The target was a DUF4357 domain-containing protein from Bacillota.

Target sequence, possibly a single domain of the protein: MTVNAKCKRSSEGYIVLHGSVINSKTNEKTCSGVAKKARDRAKVDENNVLLEDVLFSSPSAASMFVTGASSNGYTAWKTADGKTLKDVETSEANEL

Starting nanobody (VHH), numbered sequentially along the chain: EVQLVESGGGLVQAGGSLRLSCVASGIDIEYQYMAWYRQPPGNERDWVATILYLRKKYADSVKGRFTVSRDNAKNTLYLQMNSLEPEDTATYYCWDDDFEIWGQGTLVTVSS

Predicted complex (target, then binder):
Amino acid sequence: MTVNAKCKRSSEGYIVLHGSVINSKTNEKTCSGVAKKARDRAKVDENNVLLEDVLFSSPSAASMFVTGASSNGYTAWKTADGKTLKDVETSEANEL
Amino acid sequence: EVQLVESGGGLVQAGGSLRLSCVASGIDIEYQYMAWYRQPPGNERDWVATILYLRKKYADSVKGRFTVSRDNAKNTLYLQMNSLEPEDTATYYCWDDDFEIWGQGTLVTVSS
């Protein structure tokens, strides 16, 4: 399934921005932990548009929050020019 | 079902080394937010180390002596413990923060 969502990386973690569309269905077999708890408490409008930013400690939790299913956040989140988060963080590790 | 199983604990003399293993099943740990915790006898569980992809963090009390690492092919998280002290005596737990899952723990005893 396809959703329109934006995530910001910060010093405190990974923030799913308000205005992101959250998939209304939770896959109870594959969505659990911090993402499922966040989905249960999320404030969304009638079109499932997120009303407040939500912070996660990992990009996979952020991705699972949006999709409602198990998700690899390092490949699901991409920059505007199409680089995956995996590519970005691997490049940063090599520069250090 | 996601499961974490720790091993490698035991009795070791002060100054010695041990490597703990945490074998995961039901998930691919490469991209998981995972940690090691320890619970000294009669005390609360304390954070030891965290790994998220390529980023590692350590508690001040173990920095320079302990190293967290991952073998993706074996789906295993490791904790290499060097220069062990009696104060490192504890049950060590593997934790997956995304799924909020604990392992059963493995006991490390460091004798003086």

All structures and effects on binding described here were computed, and none was measured.

The change Leu54→Asp, in CDR2 of the binder, was predicted to reduce affinity. Leu54 had rested against Ala93 in a target helix, whereas the aspartate variant could not be placed on the target with confidence. The change replaced a nonpolar side chain with a carboxylate near target Glu89, so charge repulsion may have contributed. The starting design was kept.

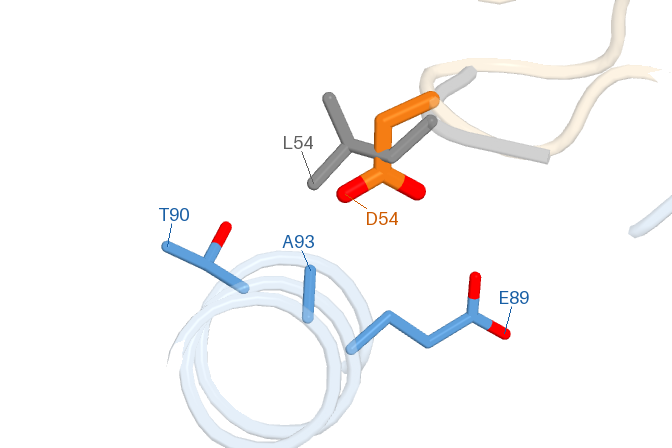
Leu54→Asp near target Glu89, Thr90 and Ala93, with the old side chain in gray, the new one in orange and target residues in blue. Each close-up shows one of several predicted models, with close polar atoms joined by dashes; the text goes by what most predictions agree on, which may be fewer bonds.

Upon Ile29→Leu, in CDR1, the complex was predicted to form more readily. Neither isomer touched the target consistently. Elsewhere, binder Leu54 lost its contact with target Ala93, and binder Glu100 stopped packing against target Lys37, although their salt bridge remained. These contacts did not explain the gain, which may have arisen indirectly through the shape of the loop. The variant became the best design so far.

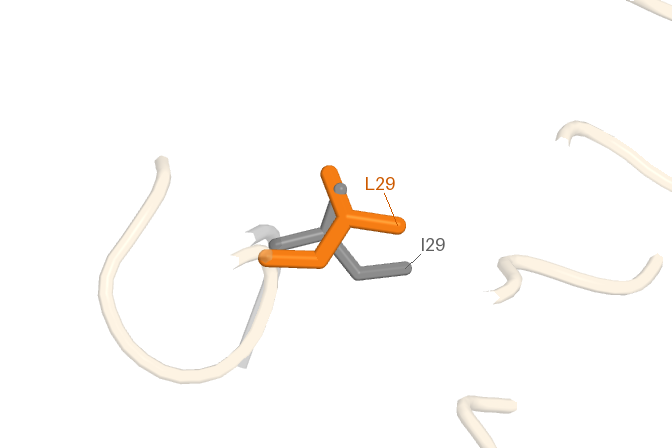
Ile29→Leu, with no target residue close enough to be drawn.

For Phe99→Met, in CDR3, predicted binding moved in neither direction. Phe99 had lain against target Met64, while the methionine only grazed Ser32, Gly33 and Met64. A flexible hydrophobic side chain thus served about as well as the ring, suggesting that close packing here contributed little. Phe99 was retained.

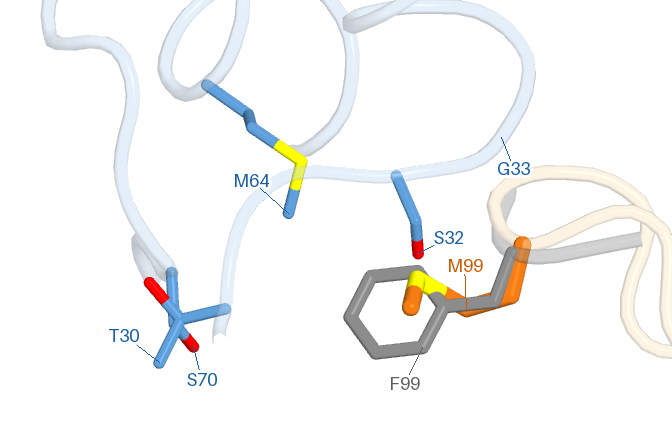
Phe99→Met beside target Ser32, Gly33 and Met64.

The binder bearing Leu52→Gly, in CDR2, was predicted to fall far short of the best design so far. Leu52 had nestled against target Ser58, Pro59 and Tyr74, bridging a loop and neighbouring helices. With glycine, no reliable binding mode emerged. Removing the side chain probably left this partly nonpolar surface uncovered and may also have loosened CDR2. The change was discarded.

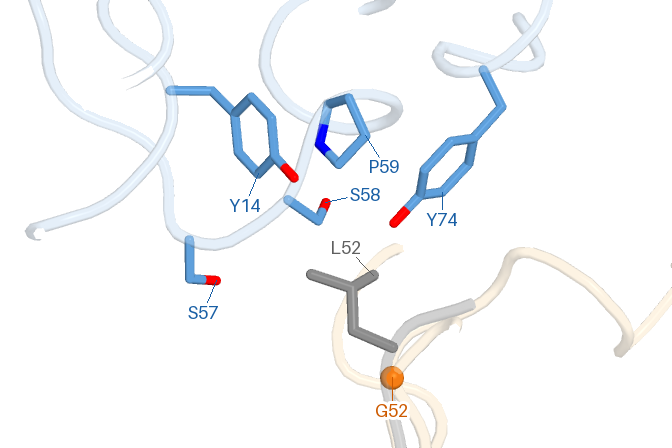
Leu52→Gly facing target Ser58, Pro59 and Tyr74.

The combination of Tyr53→Asp in CDR2 with Asp97→Glu and Glu100→Phe in CDR3 was classed as strongly affinity-reducing in the predictions. Binder Tyr53 had lain against target Tyr74, Lys86 and Glu89 and formed a hydrogen bond with Thr90. Binder Asp97 had only brushed target Val34, while Glu100 had contacted Gly33 and Val34 and formed the salt bridge with Lys37. The variant's position on the target was uncertain. Exchanging a ring for an acid beside Glu89 and removing the partner of Lys37 were both plausible causes, but their effects could not be separated. None of the changes was kept.

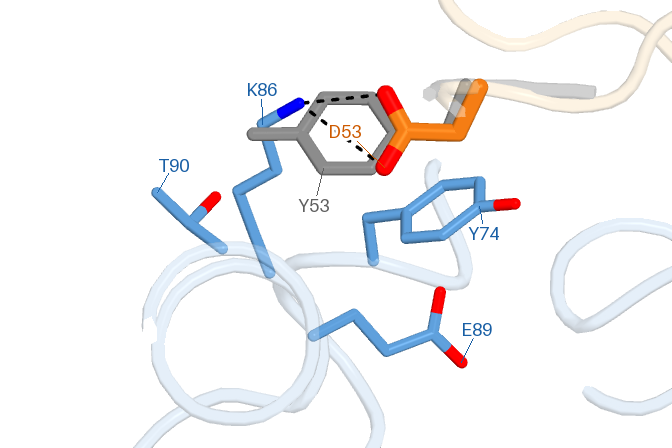
Tyr53→Asp among target Tyr74, Lys86, Glu89 and Thr90.

Upon Asp98→Gly, Phe99→Leu and Glu100→Phe, all in CDR3, the modelled complex formed far less readily. Binder Asp98 had made a backbone-to-backbone hydrogen bond with target Val34 and another hydrogen bond with Ser58. Phe99 had covered target Met64, and Glu100 had paired with Lys37. No dependable complex was obtained for the variant. Glycine could in principle keep a backbone bond, but it adds flexibility and offers no polar side chain, and phenylalanine cannot form a salt bridge. The loop may therefore have lost its polar anchoring, although no single change could be blamed. All three were dropped.

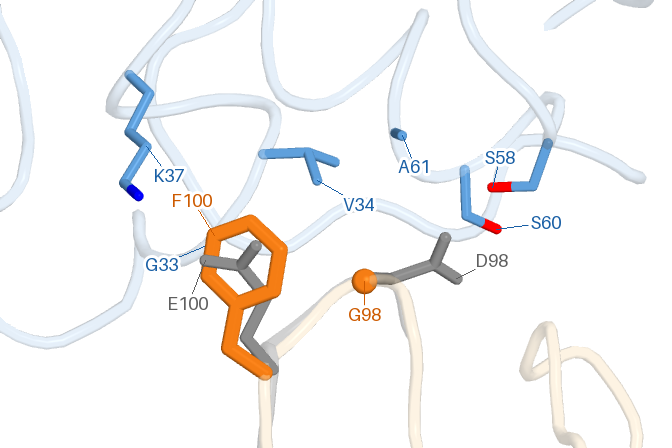
Asp98→Gly and Glu100→Phe near target Val34, Lys37 and Ser58.

For Tyr53→Phe, the direction of predicted binding was upward. The phenylalanine kept the ring's contacts with target Tyr74, Lys86 and Glu89 and gave up the hydrogen bond to Thr90. An unfavorable approach between the positive charges of binder Arg55 and target Arg9 also disappeared. The hydroxyl therefore seemed dispensable, perhaps because its bond did not repay the cost of taking it out of water, and relief of the repulsion may have helped. This variant became the best design so far.

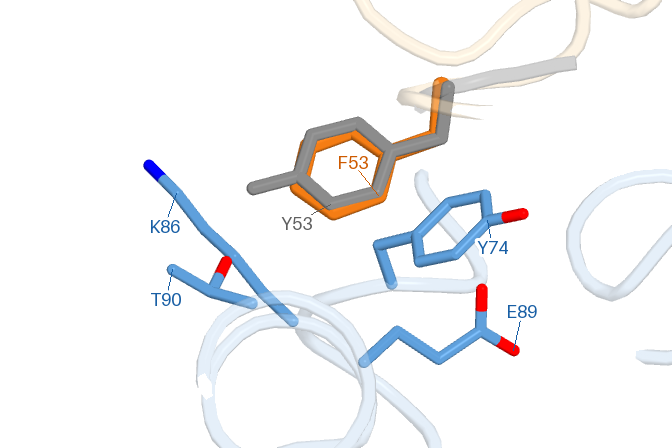
Tyr53→Phe among target Tyr74, Lys86, Glu89 and Thr90.

The binder bearing Asp28→Ser and Met34→Leu in CDR1, together with Asp97→Tyr in CDR3, was predicted to outperform the best design so far. Binder positions 28 and 34 made no persistent contact with the target before or after. Where Asp97 had merely skimmed target Val34, Tyr97 settled against Val34, Ser57 and Ser58 and formed a hydrogen bond with the Ser57 backbone. Binder Glu100 regained its packing against target Lys37, while Phe99 lost a contact with target Ser32. The tyrosine offered the most direct explanation, but this variant did not isolate its effect. All three changes were carried forward.

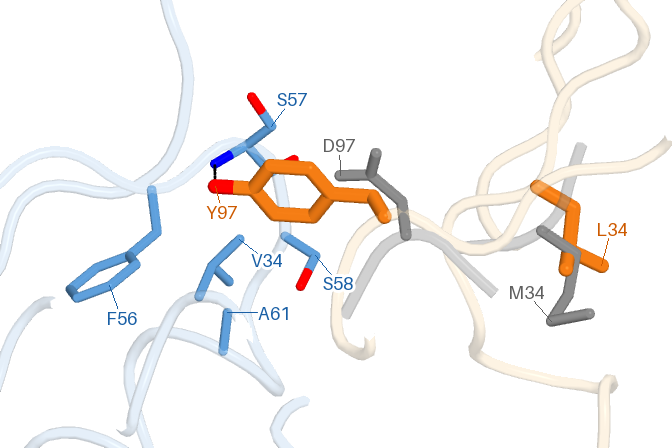
Asp97→Tyr and Met34→Leu in the binder, shown with target Val34, Ser57 and Ser58.

Together, Tyr31→Glu in CDR1, Leu52→Ile in CDR2 and Tyr97→Leu in CDR3 were predicted to be strongly affinity-reducing. Binder Tyr31 had contacted target Asn72, Tyr74 and Lys86, with a hydrogen bond to the lysine. Leu52 had covered target Ser58, Pro59 and Tyr74, and Tyr97 had supplied packing and the bond to the Ser57 backbone. The variant found no well-defined seat on the target. Glutamate might have paired with Lys86, but the loss of both aromatic rings and the altered branching at position 52 may have outweighed any such benefit. The individual effects were unresolved, and the variant was set aside.

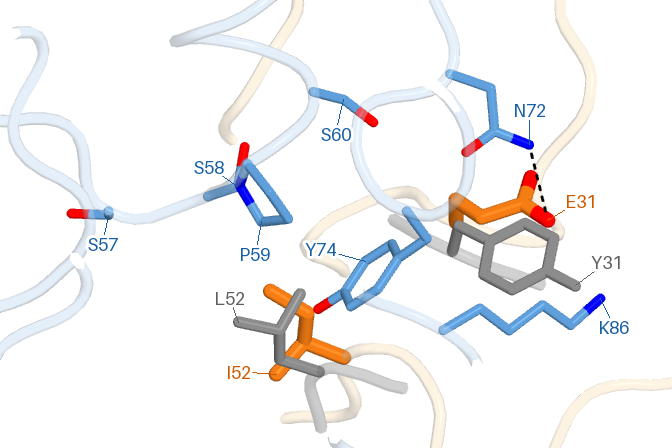
Tyr31→Glu and Leu52→Ile near target Ser58, Pro59, Asn72, Tyr74 and Lys86.

Upon Tyr33→Phe, in CDR1, the complex was expected to form less readily. Both rings lay against target Ser57, and no hydrogen bond to the target was lost, so the contacts did not account for the decline. The hydroxyl may have suited the polar surroundings or supported the binder's own structure. Tyr33 was retained.

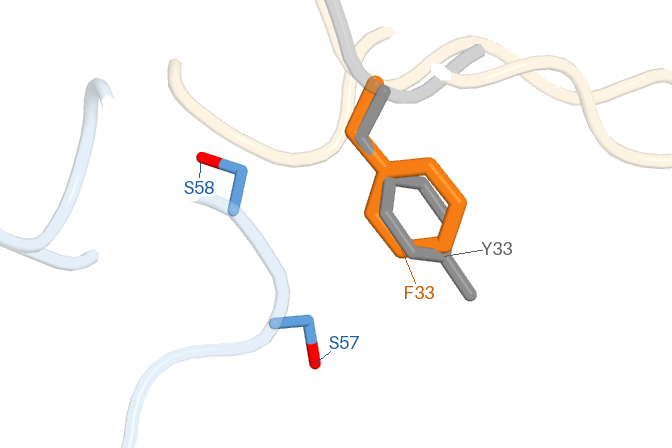
Tyr33→Phe beside target Ser57 and Ser58.

For Tyr97→Phe, predicted binding went sharply downward. Without the hydroxyl, the hydrogen bond to the target Ser57 backbone was gone, as was the packing against Ser57 and Ser58, leaving only a glancing contact with Val34. Binder Leu52 also lost its contact with target Pro59 and Glu100 its packing against Lys37, although Phe99 regained target Ser32. The hydroxyl apparently held the ring in place and helped seat the surrounding interface. Tyr97 was kept.

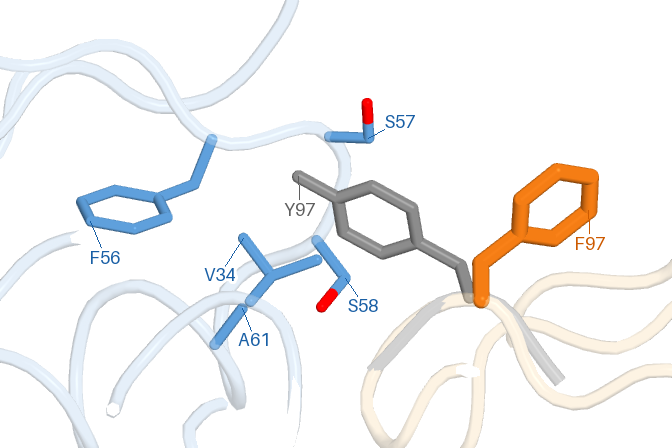
Tyr97→Phe near target Val34, Ser57 and Ser58.

The binder bearing Tyr31→Phe, Phe53→Ile and Asp98→Arg, one change in each CDR, was predicted to perform far below the best design so far. Binder Tyr31 and Phe53 had both leaned on target Tyr74 and Lys86, with Tyr31 hydrogen-bonded to the lysine. Asp98 had bonded to target Val34 and Ser58 and lain against Ala61. How the variant would sit on the target could not be established. It lacked the hydroxyl at position 31 and the ring at position 53, and it carried a long cation in place of a short acid at position 98. Any of these could have been responsible, and none was adopted.

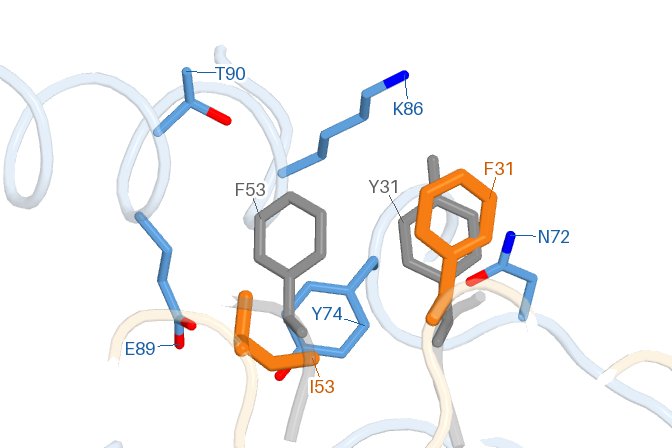
Tyr31→Phe and Phe53→Ile near target Asn72, Tyr74, Lys86 and Glu89, with the variant laid onto the earlier design's pose.

The change Lys56→Thr, in CDR2, was predicted to be essentially affinity-neutral. Neither residue made lasting contact with the target, which was consistent with the small consequence of shortening the side chain and removing its charge. Lys56 remained in place.

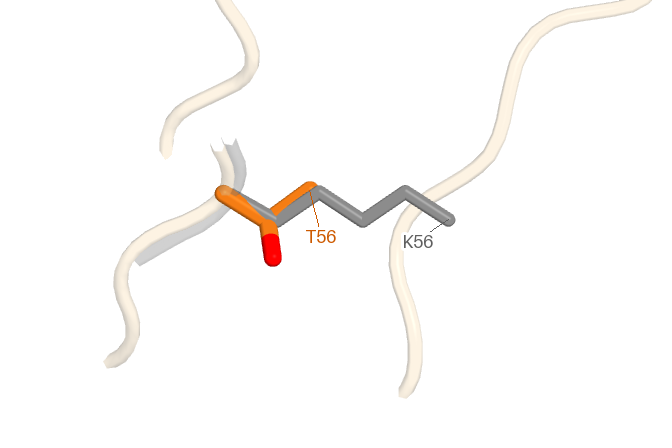
Lys56→Thr, with no target residue near enough to be shown.

Upon Phe53→Val, the modelled complex formed much less readily. Phe53 had spread across target Tyr74, Lys86 and Glu89, whereas the valine variant had no convincing placement. Valine is hydrophobic but short, and probably could not span the aromatic ring and the long side chains that formed this patch. Since tyrosine and phenylalanine had both been accommodated, the site seemed to call for a large, flat side chain. The change was rejected.

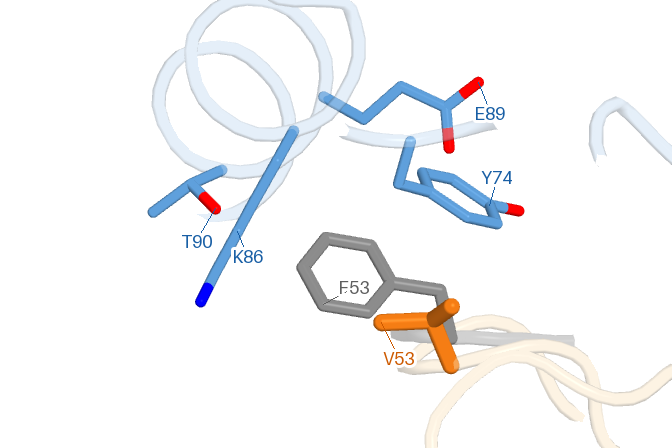
Phe53→Val facing target Tyr74, Lys86, Glu89 and Thr90.

For Tyr97→Asn, the computed trend in binding was downward. Asparagine made only faint contact with target Val34 and Ser57 and did not reproduce the backbone hydrogen bond. Binder Leu52 again lost its contact with target Pro59. The amide could donate a hydrogen bond in principle, but it was probably too short to substitute for tyrosine, which was retained.

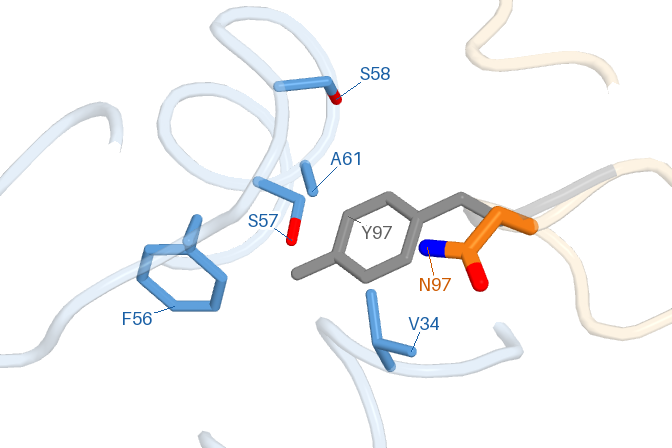
Tyr97→Asn near target Val34, Ser57 and Ser58.

The binder bearing Tyr97→Arg was predicted to underperform the best design so far. Arginine reached target Ser57, lay against it and formed a hydrogen bond with it, but lacked the tyrosine's contacts with Val34 and Ser58. Both arginine and asparagine cost less than phenylalanine had, suggesting that this site favored a polar group and was best served when a ring carried it. The change was not kept.

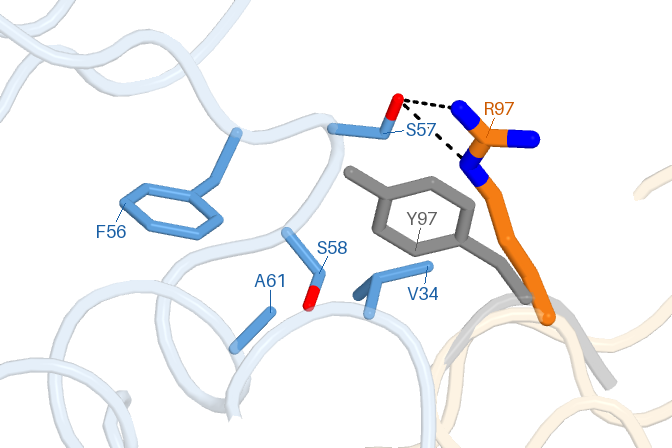
Tyr97→Arg beside target Val34, Ser57 and Ser58.

The best design overall carried Asp28→Ser, Ile29→Leu, Met34→Leu, Tyr53→Phe and Asp97→Tyr. It was predicted to bind far better than the starting design, and its interface was modelled with moderate confidence.

Final sequence: EVQLVESGGGLVQAGGSLRLSCVASGISLEYQYLAWYRQPPGNERDWVATILFLRKKYADSVKGRFTVSRDNAKNTLYLQMNSLEPEDTATYYCWDYDFEIWGQGTLVTVSS

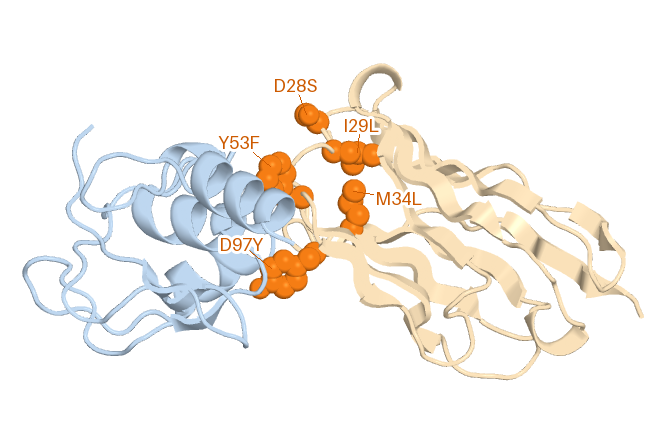
The whole final complex, with the target in pale blue, the binder in pale orange and the side chains that differ from the start as orange spheres.

Overall, the predictions favored a binder that covered the target surface around Pro59, Tyr74 and Lys86 with large hydrophobic side chains and met the Ser57–Ser58 loop with polar groups. The best-supported preferences were leucine over glycine at binder position 52, phenylalanine at 53, and tyrosine at 97, where it combined packing with a bond to the target Ser57 backbone. Tyrosine was also preferred to phenylalanine at 33, and leucine to aspartate at 54, which ended up against target Thr90 and Ala93. Leucine at 29 was favored without steady target contact, while positions 56 and 99 tolerated threonine and methionine, respectively.

The modelled interface also drew on binder Tyr31 at target Lys86, Asp98 at Val34 and Ser58, Glu100 at Lys37, and Arg55 at Tyr14 and Glu89. The first three were changed only in combinations and Arg55 was never changed, so their individual importance remained uncertain. The predictions argued against shrinking the side chains at binder positions 52 and 53, introducing an acid near target Glu89, and removing the hydroxyl from binder Tyr33 or, above all, Tyr97.